Designing a nanobody against a Fusobacterium acetyltransferase

How does a small protein grip a surface that mixes oily side chains, charged groups and backbone atoms? This site, made of strands and neighbouring loops, poses that problem: covering nonpolar surface is favorable, but polar groups that lose their water need new partners. The target is the [ribosomal protein bS18]-alanine N-acetyltransferase of Fusobacterium, and the binder is a nanobody. All structures and binding effects described here come from computer prediction, not from experiment.

Target sequence: MLILDYENSCEDIARLEKEIFKFSSYSKKEIEEMLENKSMYKFISAKEDGKILGYIIIFDNSESLEIMKIGVIPEARKRGIGTLLIKEMKKMEKDIFLEVRENNMTAISFYKENFFVEVGKRKNYYKDTGEAAIIMCWNR

Starting nanobody: EVQLVESGGGLVQAGGSLGLSCSASGLDVEFAFLGWYRQAPGKQREFVARINIAAKTYYADTVKGRFTISRDNAKNTVYLQMNSLKPEDTAVYYCSSRELFRGRYWGQGTLVTVSS

Here is the predicted structure of the unmutated complex.
Amino acid sequence: MLILDYENSCEDIARLEKEIFKFSSYSKKEIEEMLENKSMYKFISAKEDGKILGYIIIFDNSESLEIMKIGVIPEARKRGIGTLLIKEMKKMEKDIFLEVRENNMTAISFYKENFFVEVGKRKNYYKDTGEAAIIMCWNR
Amino acid sequence: EVQLVESGGGLVQAGGSLGLSCSASGLDVEFAFLGWYRQAPGKQREFVARINIAAKTYYADTVKGRFTISRDNAKNTVYLQMNSLKPEDTAVYYCSSRELFRGRYWGQGTLVTVSS
């Protein structure tokens, strides 16, 4: 049975960060600091039989929400887990913003399917590739 | 270093209008969350208006219909047009900005006094 869990261990999230994001992963120390600041950071995981299949890291700046990370393990993709996490985030009833690499077509398509729209483009934002950052928004 | 500089404050009669400006340096207003807050003597700072990266605007109930926030990306400036001013609008008005995943910056404020 798939459940949503707001209590997440630093160890589990840090491991999944490295597996899914490699070069853009948060360090264990960064995750620990975010988990300790519950007023500004929310972590939601989707779990099945104790196994984390996906998670979302949310920054709440009091005026809006910002997606810092959303990830689904490869073997659990195409099960609607990312959409479930976005739907849970939308229950917080604030506008949602994010940045994504312009060439990350899979992520951009995922966000568009979840009713996000492009609202800005920062040229040459990612120094490693020269890619633009696409800023996307869901207005509540 | 991010700097926000407000201007346009002054003395105005009740029922009058006043336009405030906030010039930004060290960030691009196009990619920022921008807002106006105010603080009257002896009171807590309160939200007045904000404009997000998507250009959607929000207003405190006390100013809705009278105040308009806008931005000019080319001039890197955010504005607050204040119409139908009331004595209770008297306050120091502060410009505020932030970029995604970053903290908020504040200007030094500009005084608006509305006489009866």

Numbering runs sequentially along each chain and follows no antibody scheme. Each design is built on and compared with the baseline, the best design so far, which at first is the starting nanobody.

1. What happens with F to Y at position 31, Y to T at position 58 and F to I at position 101, one swap in each binding loop (CDR)? Result: predicted affinity falls sharply. In the baseline, binder F31 lies against target K121, R122 and I135, and binder Y58 hydrogen-bonds to target D95. Binder F101 rests on target E66, I67 and M68, with a backbone hydrogen bond to E66. The variant cannot be placed reliably, and no single swap can be blamed.

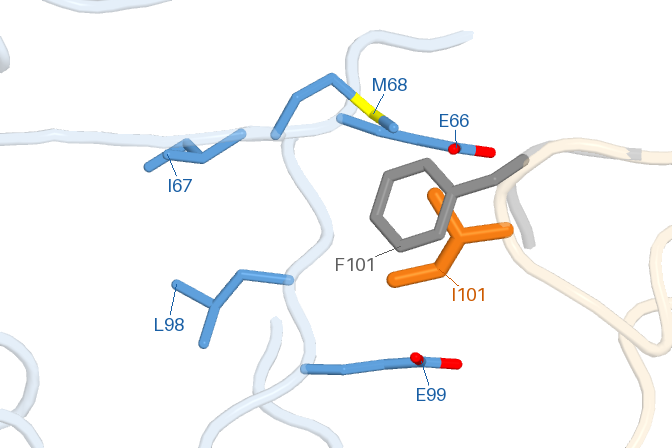
F to I at position 101 near target E66, I67 and M68, with the old side chain gray, the new one orange and target residues blue. Here and below, any dashes link polar atoms that lie close in one sampled model; the text counts only contacts that most of the models share.

2. How does the nanobody fare with F to M at position 33, Y to I at position 58 and F to L at position 101? Result: there is a large fall in predicted affinity, and again no dependable pose. Binder F33, in CDR1, normally lies against target F97. All three swaps trade a flat ring for an aliphatic side chain, and isoleucine lacks the hydroxyl that Y58 can offer target D95. Their separate costs are unknown.

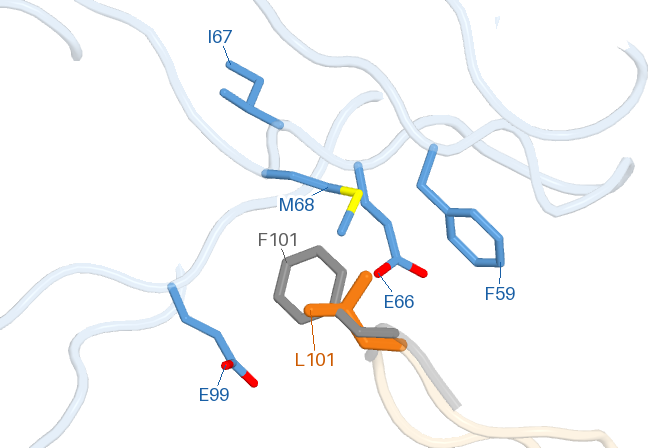
F to L at position 101, with target F59, E66, I67 and M68.

3. What about D to E at position 28 and L to N at position 34, both in CDR1, with L to F at position 100 in CDR3? Result: predicted affinity rises. Binder D28 has no lasting contact, whereas the longer E28 forms a salt bridge with target R122. Binder F100 keeps the leucine's contacts with target E66, F97, E99 and I135 and adds L98. Position 34 makes no consistent contact before or after, while binder F33 now also meets target E66. Better charge pairing and fuller packing are both plausible causes, but neither is isolated. All three swaps enter the baseline.

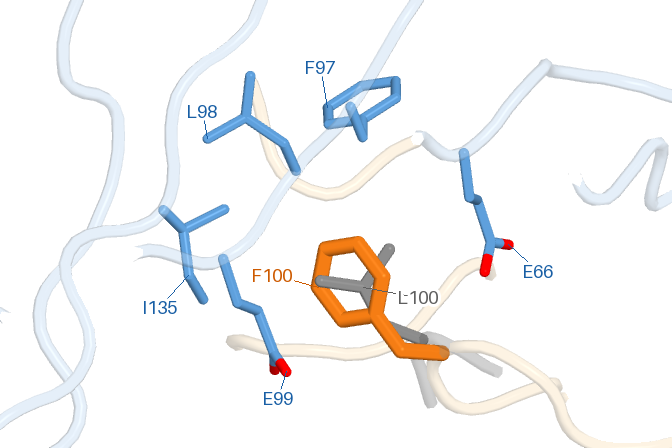
L to F at position 100, with target E66, F97, L98, E99 and I135.

4. What follows from F to L at position 33, R to Y at position 98 and F to L at position 101? Result: predicted affinity falls steeply. Binder Y98 gains a hydrogen bond to target E66 but gives up the arginine's bond to the backbone of target N61. Binder L33 loses E66. Binder L101 touches only target M68, where the phenylalanine also reached F59, E66 and I67. In CDR2, binder K56 loses its salt bridge to target D95 and meets N139 instead. The new contacts apparently cannot offset the combined losses.

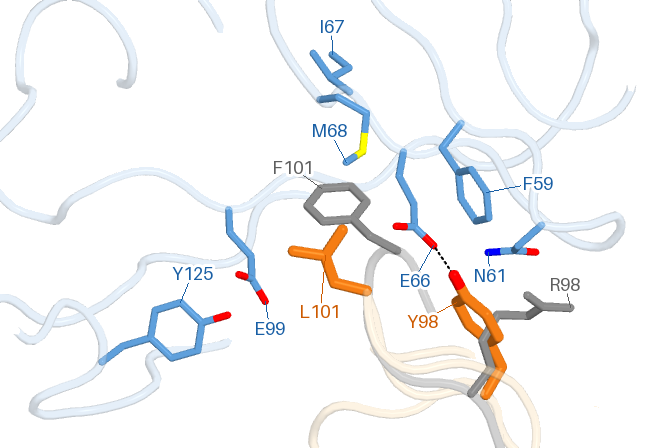
F to L at position 101 and R to Y at position 98, with target F59, N61, E66, I67 and M68.

5. What does F to Y at position 101 do? Result: predicted affinity rises. The tyrosine keeps the ring's contacts with target F59, E66, I67 and M68, along with the backbone hydrogen bond to E66, and adds a hydrogen bond to the backbone of I67. The likely benefit is a hydroxyl that finds a partner on the strand without sacrificing packing. Y101 joins the baseline.

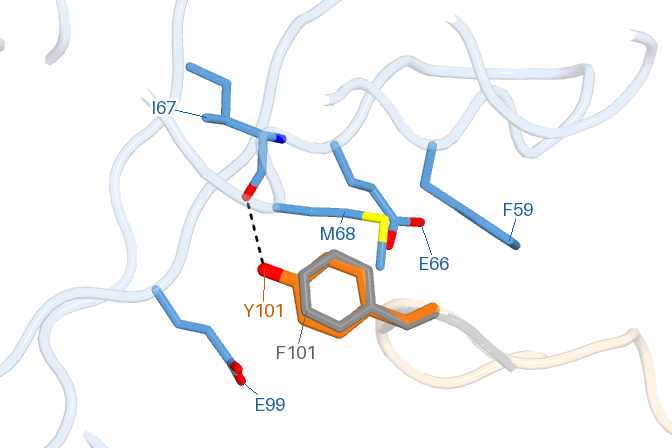
F to Y at position 101, with target F59, E66, I67 and M68.

6. What is the effect of R to G at position 102, in CDR3? Result: predicted affinity falls a long way, and the model finds no trustworthy arrangement for the pair. Binder R102 only grazes target F59, so contacts do not explain this. Glycine may loosen the loop that presents F100 and Y101, or the positive charge may matter near the target's acidic residues.

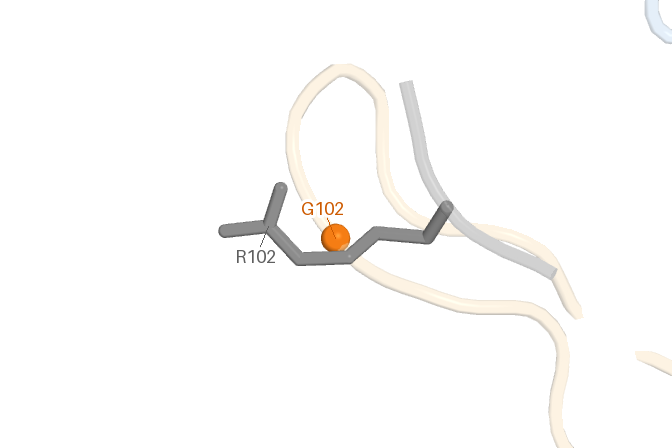
R to G at position 102, with no target residue close enough to be drawn.

7. How does Y to L at position 101 compare? Result: a large fall in predicted affinity follows. The leucine still touches target F59 and E66 and keeps the backbone bond to E66, but it loses I67 and M68, including the hydrogen bond to I67. Binder F33 also loses E66, although binder R50 gains a salt bridge with target E63. Being nonpolar seems insufficient here without the reach and flat shape of a ring.

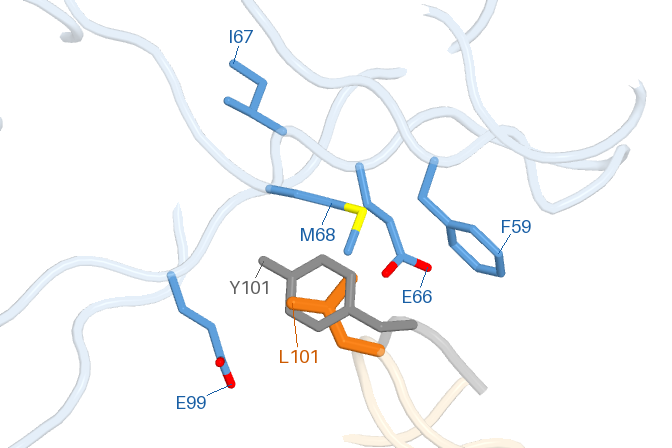
Y to L at position 101, with target F59, E66, I67 and M68.

8. What comes of G to L at position 103, also in CDR3? Result: predicted affinity stays about level. The glycine has no regular partner, while the leucine touches target M40. This extra nonpolar contact may be too peripheral to matter, or may be offset by a cost to the loop's shape. The baseline keeps G103.

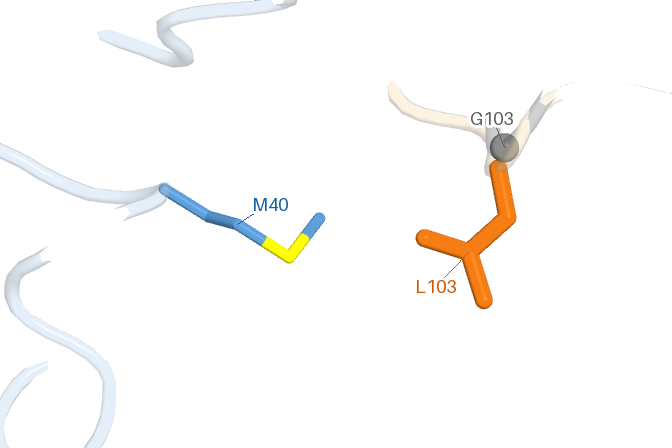
G to L at position 103, with target M40.

9. What happens with F to N at position 100? Result: predicted affinity falls heavily, and the binder's placement becomes uncertain. The baseline ring sits among target F97, L98 and I135, flanked by E66 and E99. Asparagine is small and polar, so it probably covers this oily patch poorly and is costly to strip of water. Leucine and phenylalanine, which both settle here, are nonpolar.

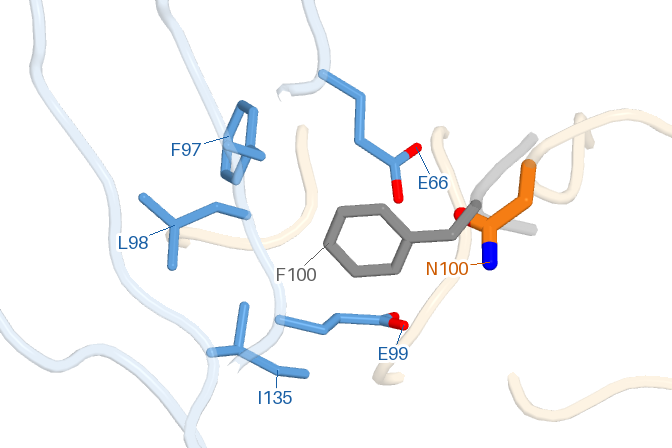
F to N at position 100, with target E66, F97, L98, E99 and I135.

10. What does F to L at position 33 do on its own? Result: predicted affinity falls markedly. The leucine keeps target F97 but no longer meets E66. As in design 4, binder A54 loses F97, while binder N52 and K56 pick up target N139. Binder F31 also gains target G120. The ring seems to help seat the neighbouring CDR2, and this swap could account for part of the loss in design 4.

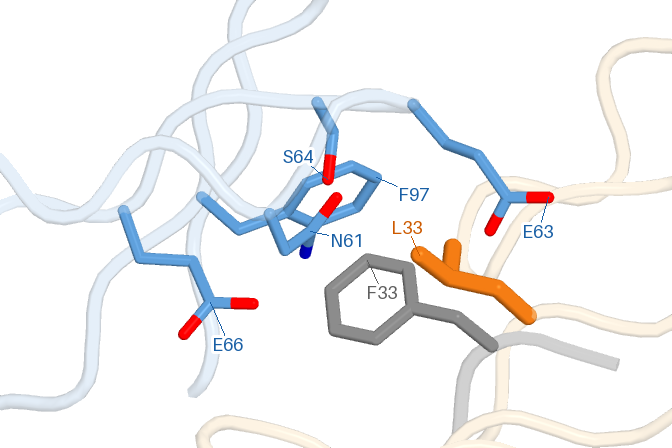
F to L at position 33, with target E63, E66 and F97.

11. What about Y to L at position 58, E to D at position 99 and F to W at position 100? Result: predicted affinity falls far below the baseline, and no reliable complex emerges. Leucine cannot reproduce the hydrogen bond from binder Y58 to target D95. Aspartate shortens binder E99, which only brushes target R122, and tryptophan may be too bulky for the space beside target F97. Any of these could contribute.

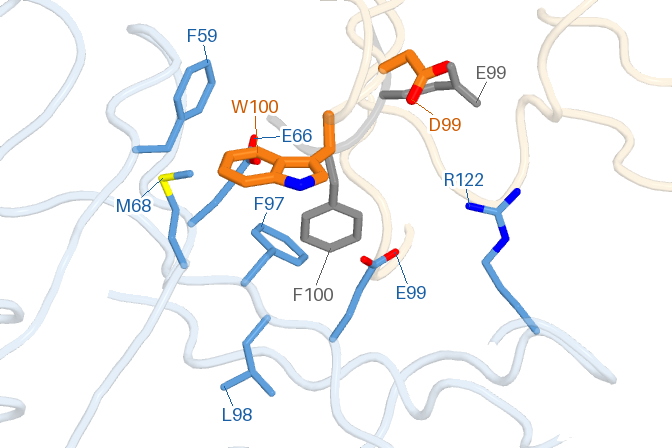
F to W at position 100 and E to D at position 99, laid onto the baseline's pose, with target E66, F97, L98, E99 and R122.

12. How does the nanobody respond to Y to G at position 101? Result: the fall in predicted affinity is large. The binder's backbone hydrogen bond to target E66 survives, since it needs no side chain. The packing against target F59, E66, I67 and M68 disappears, as does the bond to I67. As with leucine, the backbone bond appears unable to make up for the missing ring.

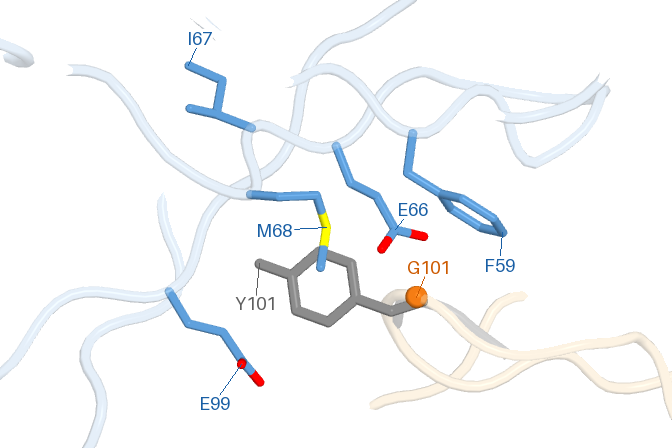
Y to G at position 101, with target F59, E66, I67 and M68.

13. What follows from F to G at position 33, with N to D at position 52 and I to L at position 53 in CDR2? Result: predicted affinity falls sharply, and the binder sits in a different pose. All three positions lose contact with target F97. Binder G33 has no lasting partner, D52 touches target I135, and L53 meets target E99, R122 and Y125. The hydrogen bond from binder N52 to target D95 is gone, and an aspartate would be expected to repel that acid. The swaps cannot be judged separately.

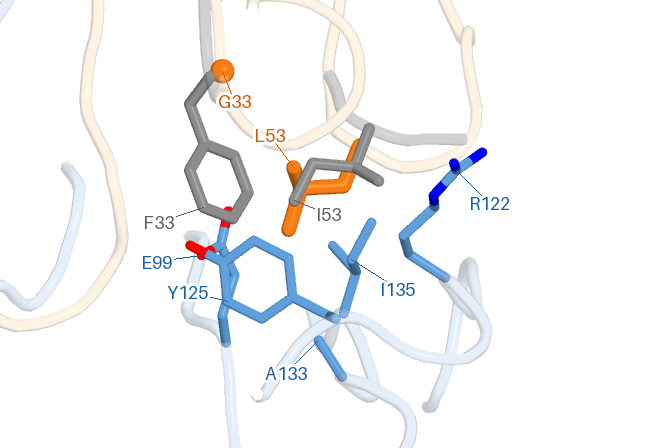
I to L at position 53 and F to G at position 33, with the old binder laid onto the new pose, near target E99, R122, Y125 and I135.

14. What is the effect of Y to P at position 101? Result: predicted affinity falls greatly, and the model cannot settle on a pose. Proline removes the aromatic ring that covers target F59, E66, I67 and M68. It also restricts the loop and has no backbone NH to donate, which may disrupt the bond to E66 that even glycine retains.

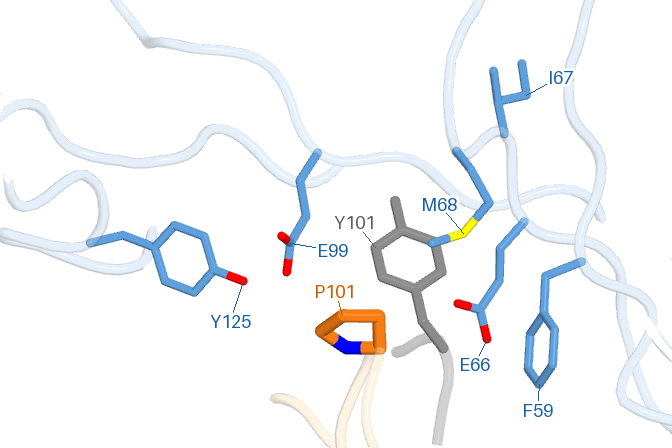
Y to P at position 101, with target F59, E66, I67 and M68.

15. What does F to S at position 33 do? Result: predicted affinity falls steeply. The serine leaves target E66 and F97 and hydrogen-bonds to target E63. Binder R50 gains a salt bridge with E63, while framework residue Y37 loses its hydrogen bond to it. Together with the leucine result, this suggests that position 33 needs the ring's broad packing, which new polar contacts do not replace.

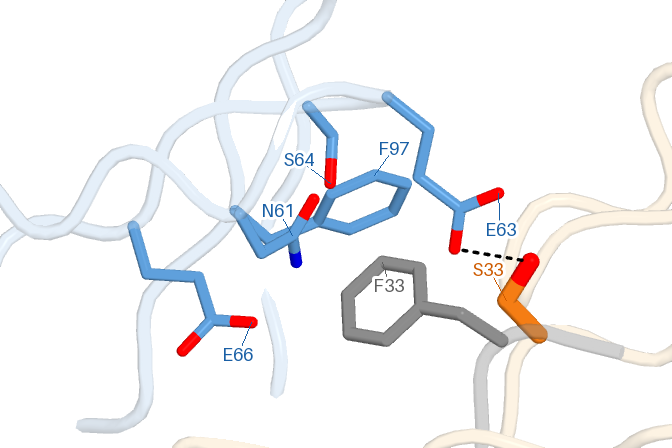
F to S at position 33, with target E63, E66 and F97.

The best design overall is design 5, which carries D to E at position 28, L to N at position 34, L to F at position 100 and F to Y at position 101. Its predicted affinity is higher than that of the starting nanobody, and its modelled interface is moderately confident.

Final nanobody: EVQLVESGGGLVQAGGSLGLSCSASGLEVEFAFNGWYRQAPGKQREFVARINIAAKTYYADTVKGRFTISRDNAKNTVYLQMNSLKPEDTAVYYCSSREFYRGRYWGQGTLVTVSS

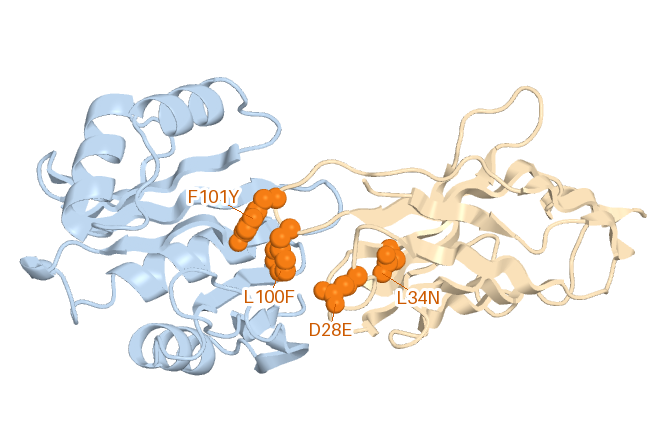
The whole final complex, with the target pale blue, the binder pale orange and the side chains that differ from the start as orange spheres.

The predictions favor aromatic rings at three binder positions. F33 spans target E66 and F97, and F100 covers the patch around target F97, L98 and I135. Y101 lies along target F59, E66, I67 and M68 and hydrogen-bonds to the backbone of I67.

Around this core, the favored model pairs binder E28 with target R122, binder N52 and Y58 with target D95, and binder Y37 and R104 with target E63. Binder R98 bonds to the backbone of target N61, and binder F31, I53 and A54 add packing. None of these supporting positions is tested alone, so their individual worth is uncertain.

The predictions disfavor smaller, nonaromatic side chains at 33 and 101, a small polar one at 100, and glycine at 102 despite the arginine's slight contact. They favor keeping the rings in place and adding a polar group where it finds a partner without disturbing them.